Engineer: The target is ribonuclease P protein subunit p14 from Syngnathus.

Target sequence: MNPESTDEPIVYRSVVLKDVAPYQYMKVCLVLEDKSTKVSEVDLKYFIISGLKSLHGEVGAALHFDVFKYDEDTLTAFLRVSKSGLVKLWSSLTLLGFYNNQCCAFRVLQVSPFLLSLTGNSRELELD

Starting minibinder: SSREEIRRYQEATARENAELLRELGYSPSEIIRLVRKKKGMSEAELRRVLPDFYAEAEAAEANN

Predicted complex (target, then binder):
């Protein structure tokens, strides 16, 4: 997104820059039928990967994304993914309807190319 | 109930799902199949939410 201002090898970095698209950030909440269900960060990540694989095959399963913040009490996660992977990830999340044979839904609360754009100050995001 | 609220949310987002899949290049019939399967929605429910996708799929199946 931003190396062109400081790097002399702009030509070949322009090619690399296309391959290293800006990140997109998603704030999502997993809603489950059975409220007593515990979902660890590892479980959450594998569940999302299963959705990517189910919908997009092995190409989807290879999609890089990070869970960089997760609240196990509210099942609220913050995901980071490349710009080129956003629609694949987003479609998989919203299409997941069952977790361990119980009804579920991912609520996509926010999608933004800028992690900080929501607040524009020291609170960064709605971290509180 | 929790189940009912989840199903309402799944219905409410079905169009968003369909539009995302269309952006990825899925055909209307593939989209209908995927949304039905993954969300557990009936054909009647989905026809109410995605009437345009069904029209496109049926036109394509009619082969012109």
């Amino acid at each position: 997104m931003n190396p062109e201002s400081t790097d002399e090898p702009i030509v070949y970095r322009s090619v690399v820059l296309k391959d290293v698209a800006p990140y997109q950030y998603m704030k999502v909440c997993l809603v489950l039928e059975d409220k007593s269900t515990k979902v660890s960060e590892v479980d959450l990540k594998y569940f999302i990967i299963s959705g990517l694989k189910s919908l997009h095959g092995e190409v989807g399963a290879a999609l890089h994304f990070d869970v960089f913040k997760y609240d196990e009490d509210t099942l609220t996660a913050f995901l980071r993914v490349s710009k080129s992977g956003l629609v694949k990830l987003w479609s998989s999340l919203t299409l997941l309807g069952f977790y361990n044979n119980q009804c579920c839904a991912f609520r996509v609360l926010q999608v933004s190319p800028f992690l900080l754009s929501l607040t524009g100050n020291s609170r960064e995001l709605e971290l509180d | 109930s929790s189940r009912e609220e989840i199903r309402r949310y799944q219905e409410a987002t079905a169009r968003e799902n369909a539009e995302l899949l269309r952006e990825l290049g899925y055909s209307p019939s593939e989209i209908i199949r995927l949304v039905r399967k993954k969300k557990g929605m009936s054909e009647a429910e989905l026809r109410r939410v995605l009437p345009d996708f069904y029209a496109e799929a049926e036109a394509a199946e009619a082969n012109n």

Analyst: All structures and binding effects discussed here are computed, and none has been measured.

Engineer: What does Y26->E do, in the binder's loop after helix 1?

Analyst: It is predicted to impair binding. The tyrosine lies against target H56 and hydrogen-bonds to both that residue and the backbone of L55. Glutamate keeps no lasting contact there, probably because it lacks the ring and cannot donate a hydrogen bond. Binder E16 gains a bond to target W90, apparently too little to compensate. The starting sequence remains the working design.

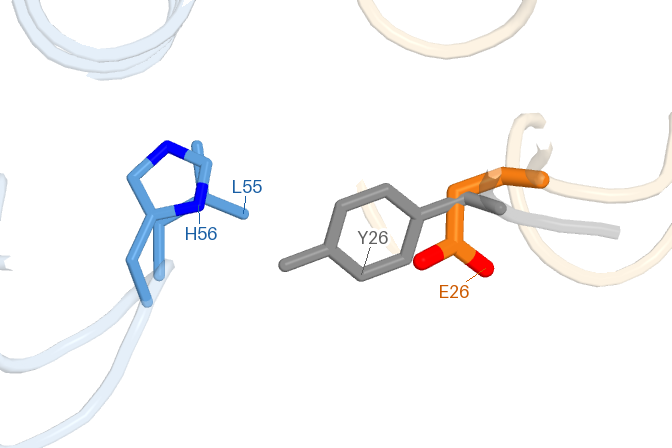
Y26->E near target L55 and H56, with the old side chain gray, the new one orange and target residues blue. The close-ups each come from a single predicted structure, whose polar contacts are dashed; the text follows the consensus of the predictions, so the two can differ.

Engineer: How about I6->L with E16->A, both in helix 1?

Analyst: That mutant ranks worse, and both swaps are dropped. Binder I6 nestles among target V31, L32, E33, C103 and C104, while E16 only grazes W90 and T94. The mutant's placement on the target is too uncertain to read new contacts. The patch may prefer isoleucine's branching to leucine's, but the alanine could also be responsible.

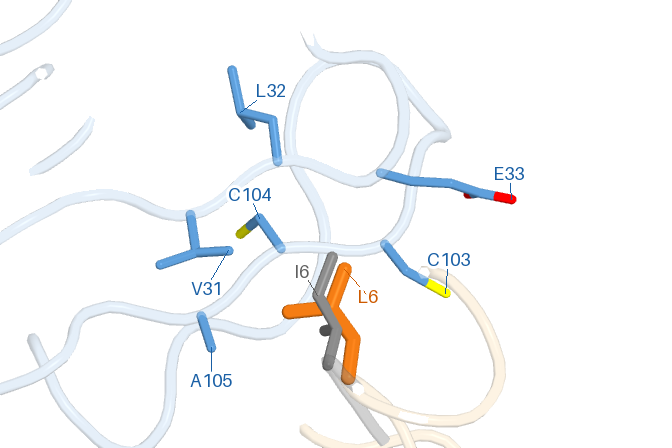
I6->L among target V31, L32, E33, C103, C104 and A105.

Engineer: And V35->I with K38->Y, in helix 2?

Analyst: Predicted affinity increases, and both swaps enter the working design. Binder position 35 only brushes target L95 with either side chain. At 38, lysine hydrogen-bonds to target S54 and touches L95, whereas tyrosine rests against both, and its backbone bonds to that of G97. Binder N17 also gains a bond to the target's S91 backbone. The ring's broad surface is a plausible cause, though this pair doesn't isolate it.

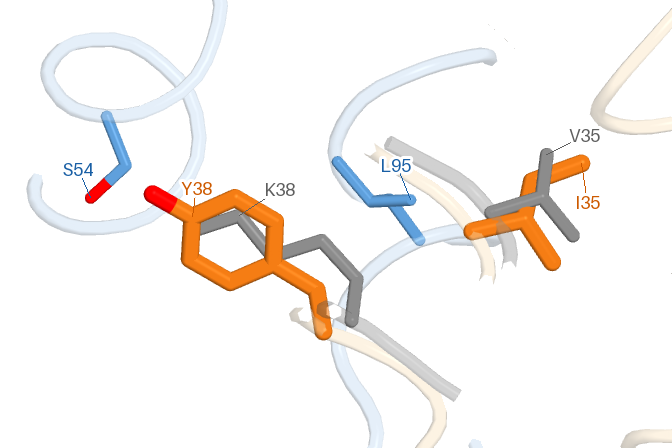
K38->Y and V35->I beside target S54 and L95.

Engineer: What happens with Q10->Y, A18->Y and Y54->F?

Analyst: The mutant ranks about the same, so none is kept. In helix 1, tyrosine at 10 preserves glutamine's hydrogen bonds to the target backbone at G97 and C104, and adds packing on G97. Binder positions 18, in the same helix, and 54, in helix 4, have no stable target contact before or after. Binder N17 trades its backbone partner from target S91 to T94. Largely preserved interactions may explain the tie.

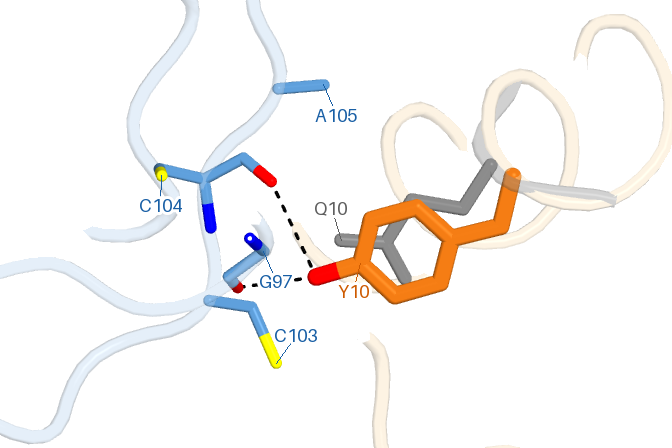
Q10->Y near target G97, C103, C104 and A105.

Engineer: What about Y38->T alone?

Analyst: It is expected to reduce affinity sharply, so the tyrosine stays. Threonine still touches target L95, but the packing on S54 and the backbone bond to G97 are gone. Binder E16 picks up its bond to target W90. As a single swap, this suggests that position 38 needs enough size to span S54 and L95.

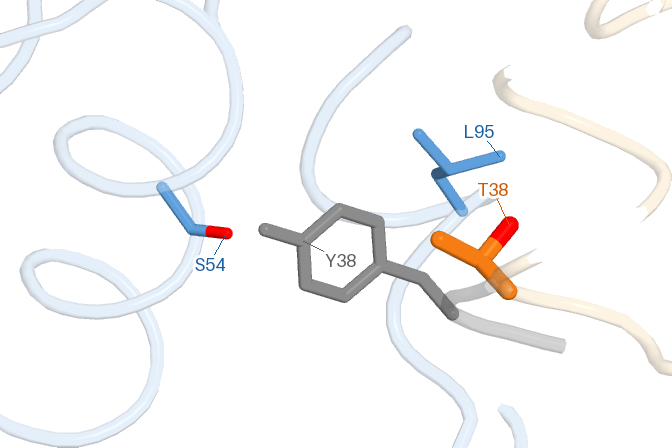
Y38->T beside target S54 and L95.

Engineer: What does N17->A do, in helix 1?

Analyst: It ranks far better and joins the working design. Asparagine hydrogen-bonds to target T94 and the S91 backbone while pressing against T94 and L95. Alanine gives up those bonds but keeps the packing, and binder Y38 gains a bond to the target's S54 backbone. My inference is that a small nonpolar group fits here without the cost of stripping water from an amide. Alanine also favors a helix more than asparagine does.

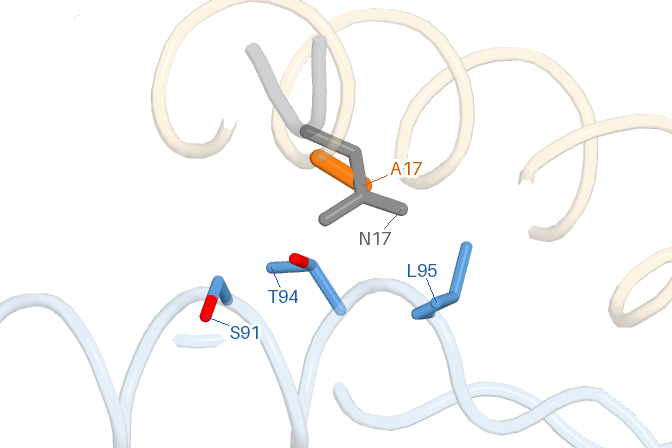
N17->A against target S91, T94 and L95.

Engineer: How do I35->M and Y38->W fare together?

Analyst: Predicted affinity is essentially unchanged, and neither is adopted. Methionine touches target L95, as isoleucine now does. Tryptophan covers target S54 and L55 and makes a backbone bond to G97, but lacks tyrosine's hydrogen bonds to S54 and its packing on L95. Binder K39 gains a backbone bond to target L95, while A17 loses L95, and binder L21 and L34 lose L55. The larger ring seems tolerated, with gains and losses cancelling.

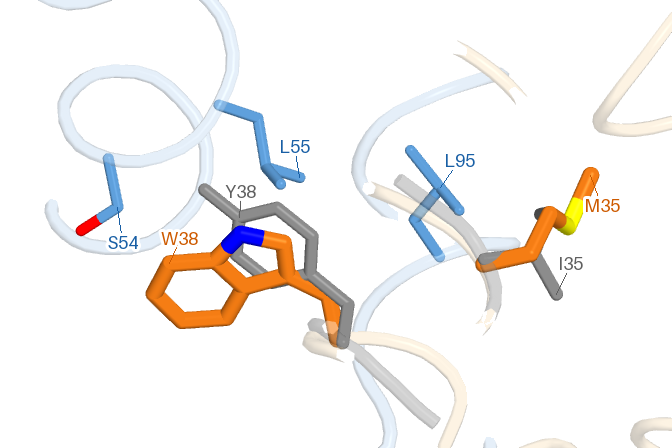
Y38->W and I35->M near target S54, L55 and L95.

Engineer: And R3->M with L24->Y, at opposite ends of helix 1?

Analyst: Together they are predicted to impair binding severely, and both are discarded. Methionine touches target E33 but cannot replace arginine's salt bridge. Tyrosine keeps leucine's contacts with target V87 and K88 and adds H56. However, binder L20 loses V87 and Y38 loses a hydrogen bond to S54, although Y38 gains a bond to G97 and E16 one to W90. The lost charge pair, the extra bulk or both could be to blame.

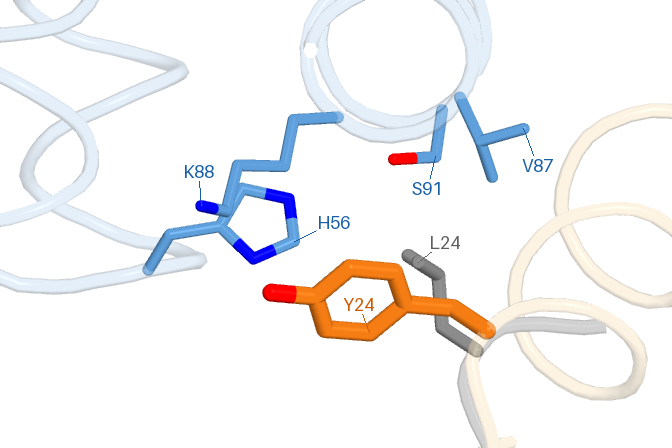
L24->Y near target H56, V87, K88 and S91.

Engineer: What comes of T13->I with Y38->N?

Analyst: Predicted affinity decreases, so the working design stands. Position 13, in helix 1, leans on target T94 with either residue. Asparagine at 38 touches only target L95, giving up the tyrosine's packing and hydrogen bonds at S54. Binder A17 and K39 also stop packing on L95, though E16 bonds to W90. This resembles the threonine mutant, making the missing ring the likelier cause.

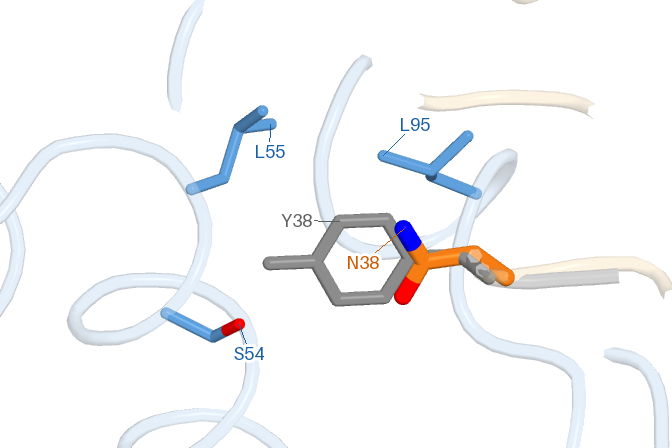
Y38->N beside target S54, L55 and L95.

Engineer: What about R3->E, A17->E and Y38->S?

Analyst: This mutant ranks far worse, and none of it carries forward. Glutamate at 3 replaces the salt bridge with a negative charge close to target E33. Glutamate at 17 adds contact with target S91, but brings a charge against T94 and the hydrophobic L95. Serine at 38 keeps L95 and loses S54. Each is a plausible liability, and their shares can't be separated.

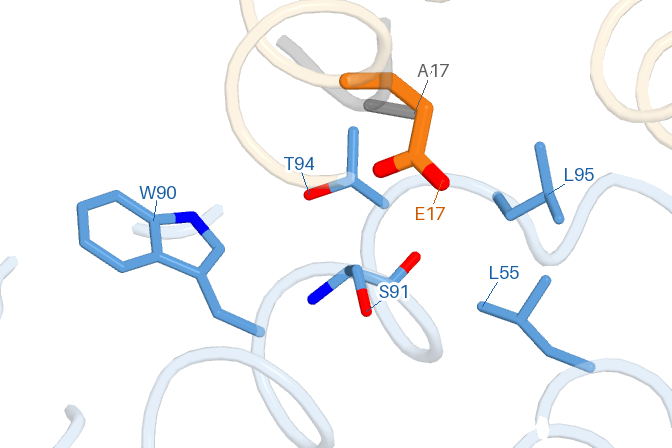
A17->E among target L55, W90, S91, T94 and L95.

Engineer: Does Y9->W, in helix 1, change anything?

Analyst: It is expected to leave affinity about level, and it isn't kept. Tyrosine lies on target V31 and R107, and tryptophan on A105 and R107. Exchanging one small hydrophobic neighbor for another on these target strands seems an even trade.

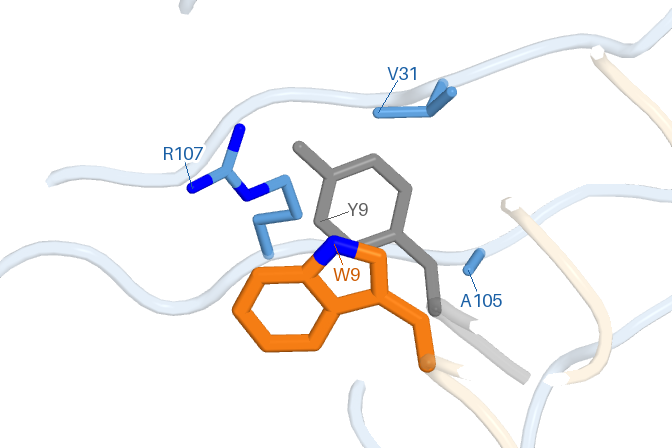
Y9->W near target V31, A105 and R107.

Engineer: How about I6->N, L34->Q and K39->Y?

Analyst: Predicted affinity decreases steeply, and all three are dropped. In the working design, binder I6 sits on target V31, E33, C103 and C104. In helix 2, L34 meets target L55, while K39 lies on L95 and hydrogen-bonds to the backbone of T94 and L96. The mutant has no reliable modelled position, so its contacts are unknown. Making hydrophobic residues polar could be costly, as could removing the lysine's amine.

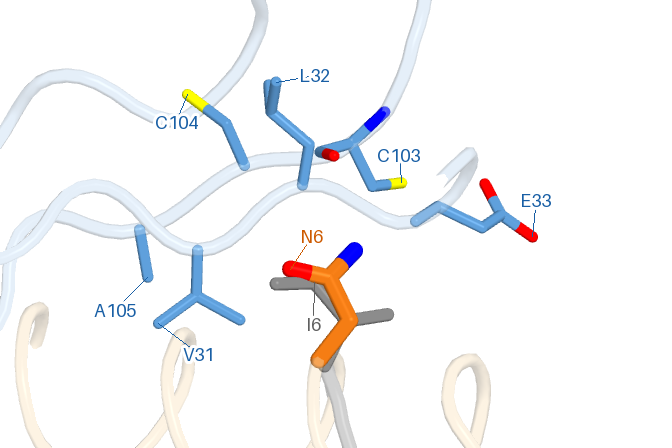
I6->N overlaid on the working design's pose, with target V31, L32, E33, C103, C104 and A105.

Engineer: And S2->N, in the binder's opening loop?

Analyst: It ranks about equally, so serine stays. Serine scarcely reaches target E33, while asparagine rests against target E33 and K35. Extra contact at this probably flexible end appears to count for little.

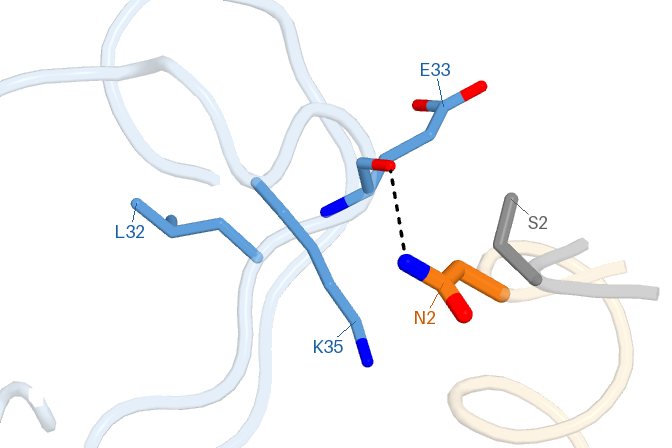
S2->N near target L32, E33 and K35.

Engineer: What do Y9->E, Y26->R and I35->V do together?

Analyst: They are predicted to improve binding, and all three enter the working design. Glutamate at 9 exchanges packing on target V31 and R107 for a salt bridge with R107. Binder Y26 by now only skims target L55 and H56, whereas arginine donates a hydrogen bond to the L55 backbone. Valine, restored at 35, has just slight contact with target L95. Binder E16 also bonds to target W90, and L21 reaches S91. The new polar pairings could explain the gain, but no swap can be credited alone.

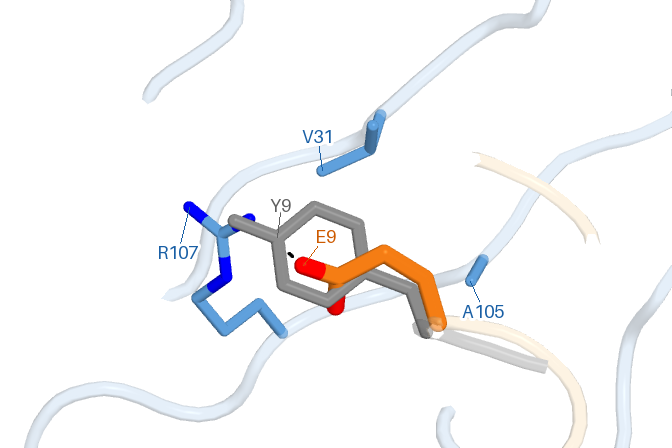
Y9->E near target V31, A105 and R107.

Engineer: What about E23->Y, L24->F and R26->L, around the end of helix 1?

Analyst: The combination is expected to reduce affinity and is set aside. Tyrosine at 23 touches target V87, as glutamate does. Phenylalanine at 24 keeps V87 and K88 and adds H56. Leucine at 26 cannot make arginine's bond to L55 and loses steady contact. Binder E16, L20 and L21 also lose target W90, V87 and S91, respectively. The rings may shift the helix, or the missing donor may matter more.

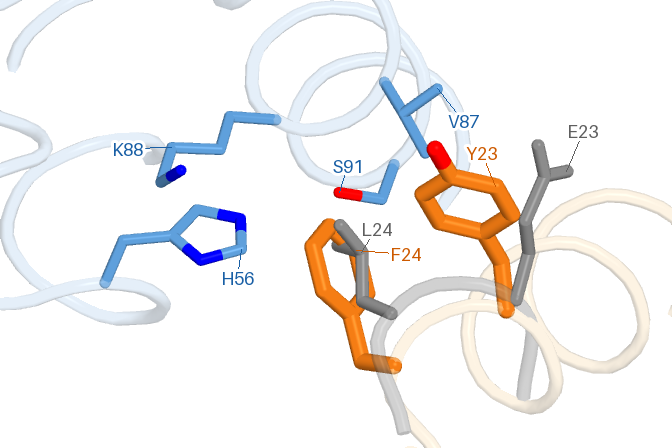
L24->F and E23->Y near target H56, V87, K88 and S91.

Engineer: And E9->R with L24->A?

Analyst: That ranks worse, so neither is kept. Arginine touches target V31 and R107, but sets a positive charge beside R107 where there was a salt bridge. Alanine loses target K88 and hardly reaches V87, and binder L20 and E23 lose V87 too. Binder R3 adds packing on target E33, and K39 bonds to the L95 backbone. Charge repulsion and the uncovered V87 could both contribute.

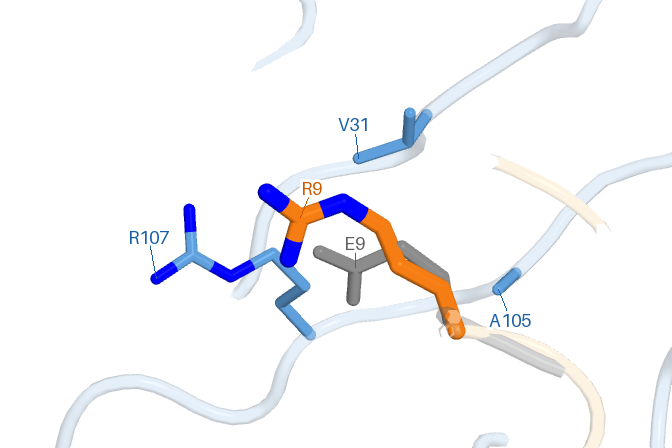
E9->R near target V31, A105 and R107.

Engineer: How do R3->H and L20->V fare, both in helix 1?

Analyst: Predicted affinity holds roughly steady, and the working design is unchanged. Histidine replaces the salt bridge to target E33 with a hydrogen bond. Valine keeps leucine's contacts with target V87, W90 and S91. Binder L21 gains target L95, and Y38 bonds to the L55 backbone. Each swap seems to preserve enough of its predecessor's role.

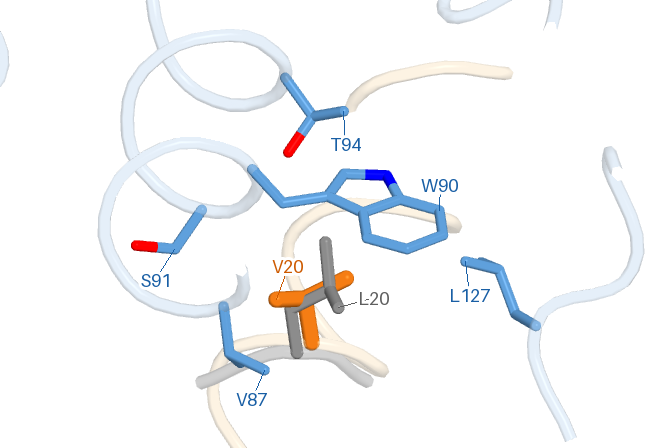
L20->V near target V87, W90, S91, T94 and L127.

Engineer: Which design is best overall?

Analyst: It is the working design carrying Y9->E, N17->A, Y26->R and K38->Y. It ranks far better than the start, and its interface is predicted with confidence.

Final sequence: SSREEIRREQEATAREAAELLRELGRSPSEIIRLVRKYKGMSEAELRRVLPDFYAEAEAAEANN

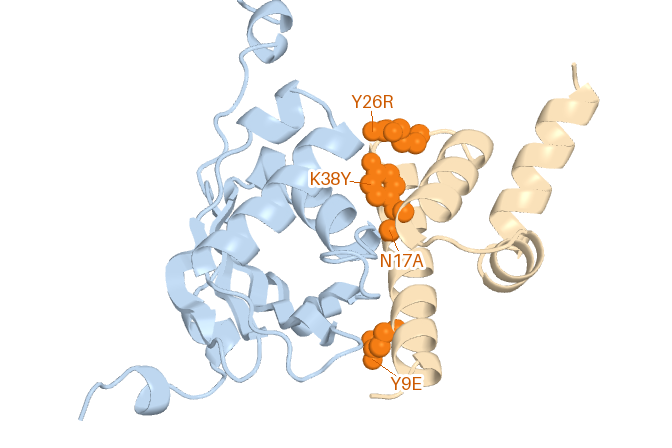
The whole final complex, with the target pale blue, the binder pale orange and side chains that differ from the start as orange spheres.

Engineer: What does this target want from a binder?

Analyst: The predictions favor a small nonpolar residue at binder position 17, against target T94 and L95, and a large aromatic at 38, against S54. Single swaps support both, with alanine at 17 and tyrosine at 38.

The other preferences are less certain, because they rest mostly on combined swaps and modelled contacts. Along the target's strands, the predictions favor isoleucine at binder 6 and hydrogen bonds from 10 to the G97 and C104 backbone. They also favor arginine or histidine at 3 facing target E33, and glutamate at 9 facing R107. Along the target's helices, they favor aliphatic side chains at binder 20, 21, 24 and 34, covering target V87, W90 and L55. Donors at binder 26 and 39 suit the target backbone at L55 and around T94.

The predictions argue against short polar residues at 38, glutamate at 26, and like charges facing target E33 or R107. Every mutant that replaces binder I6 or L24 also ranks worse, though always alongside other swaps.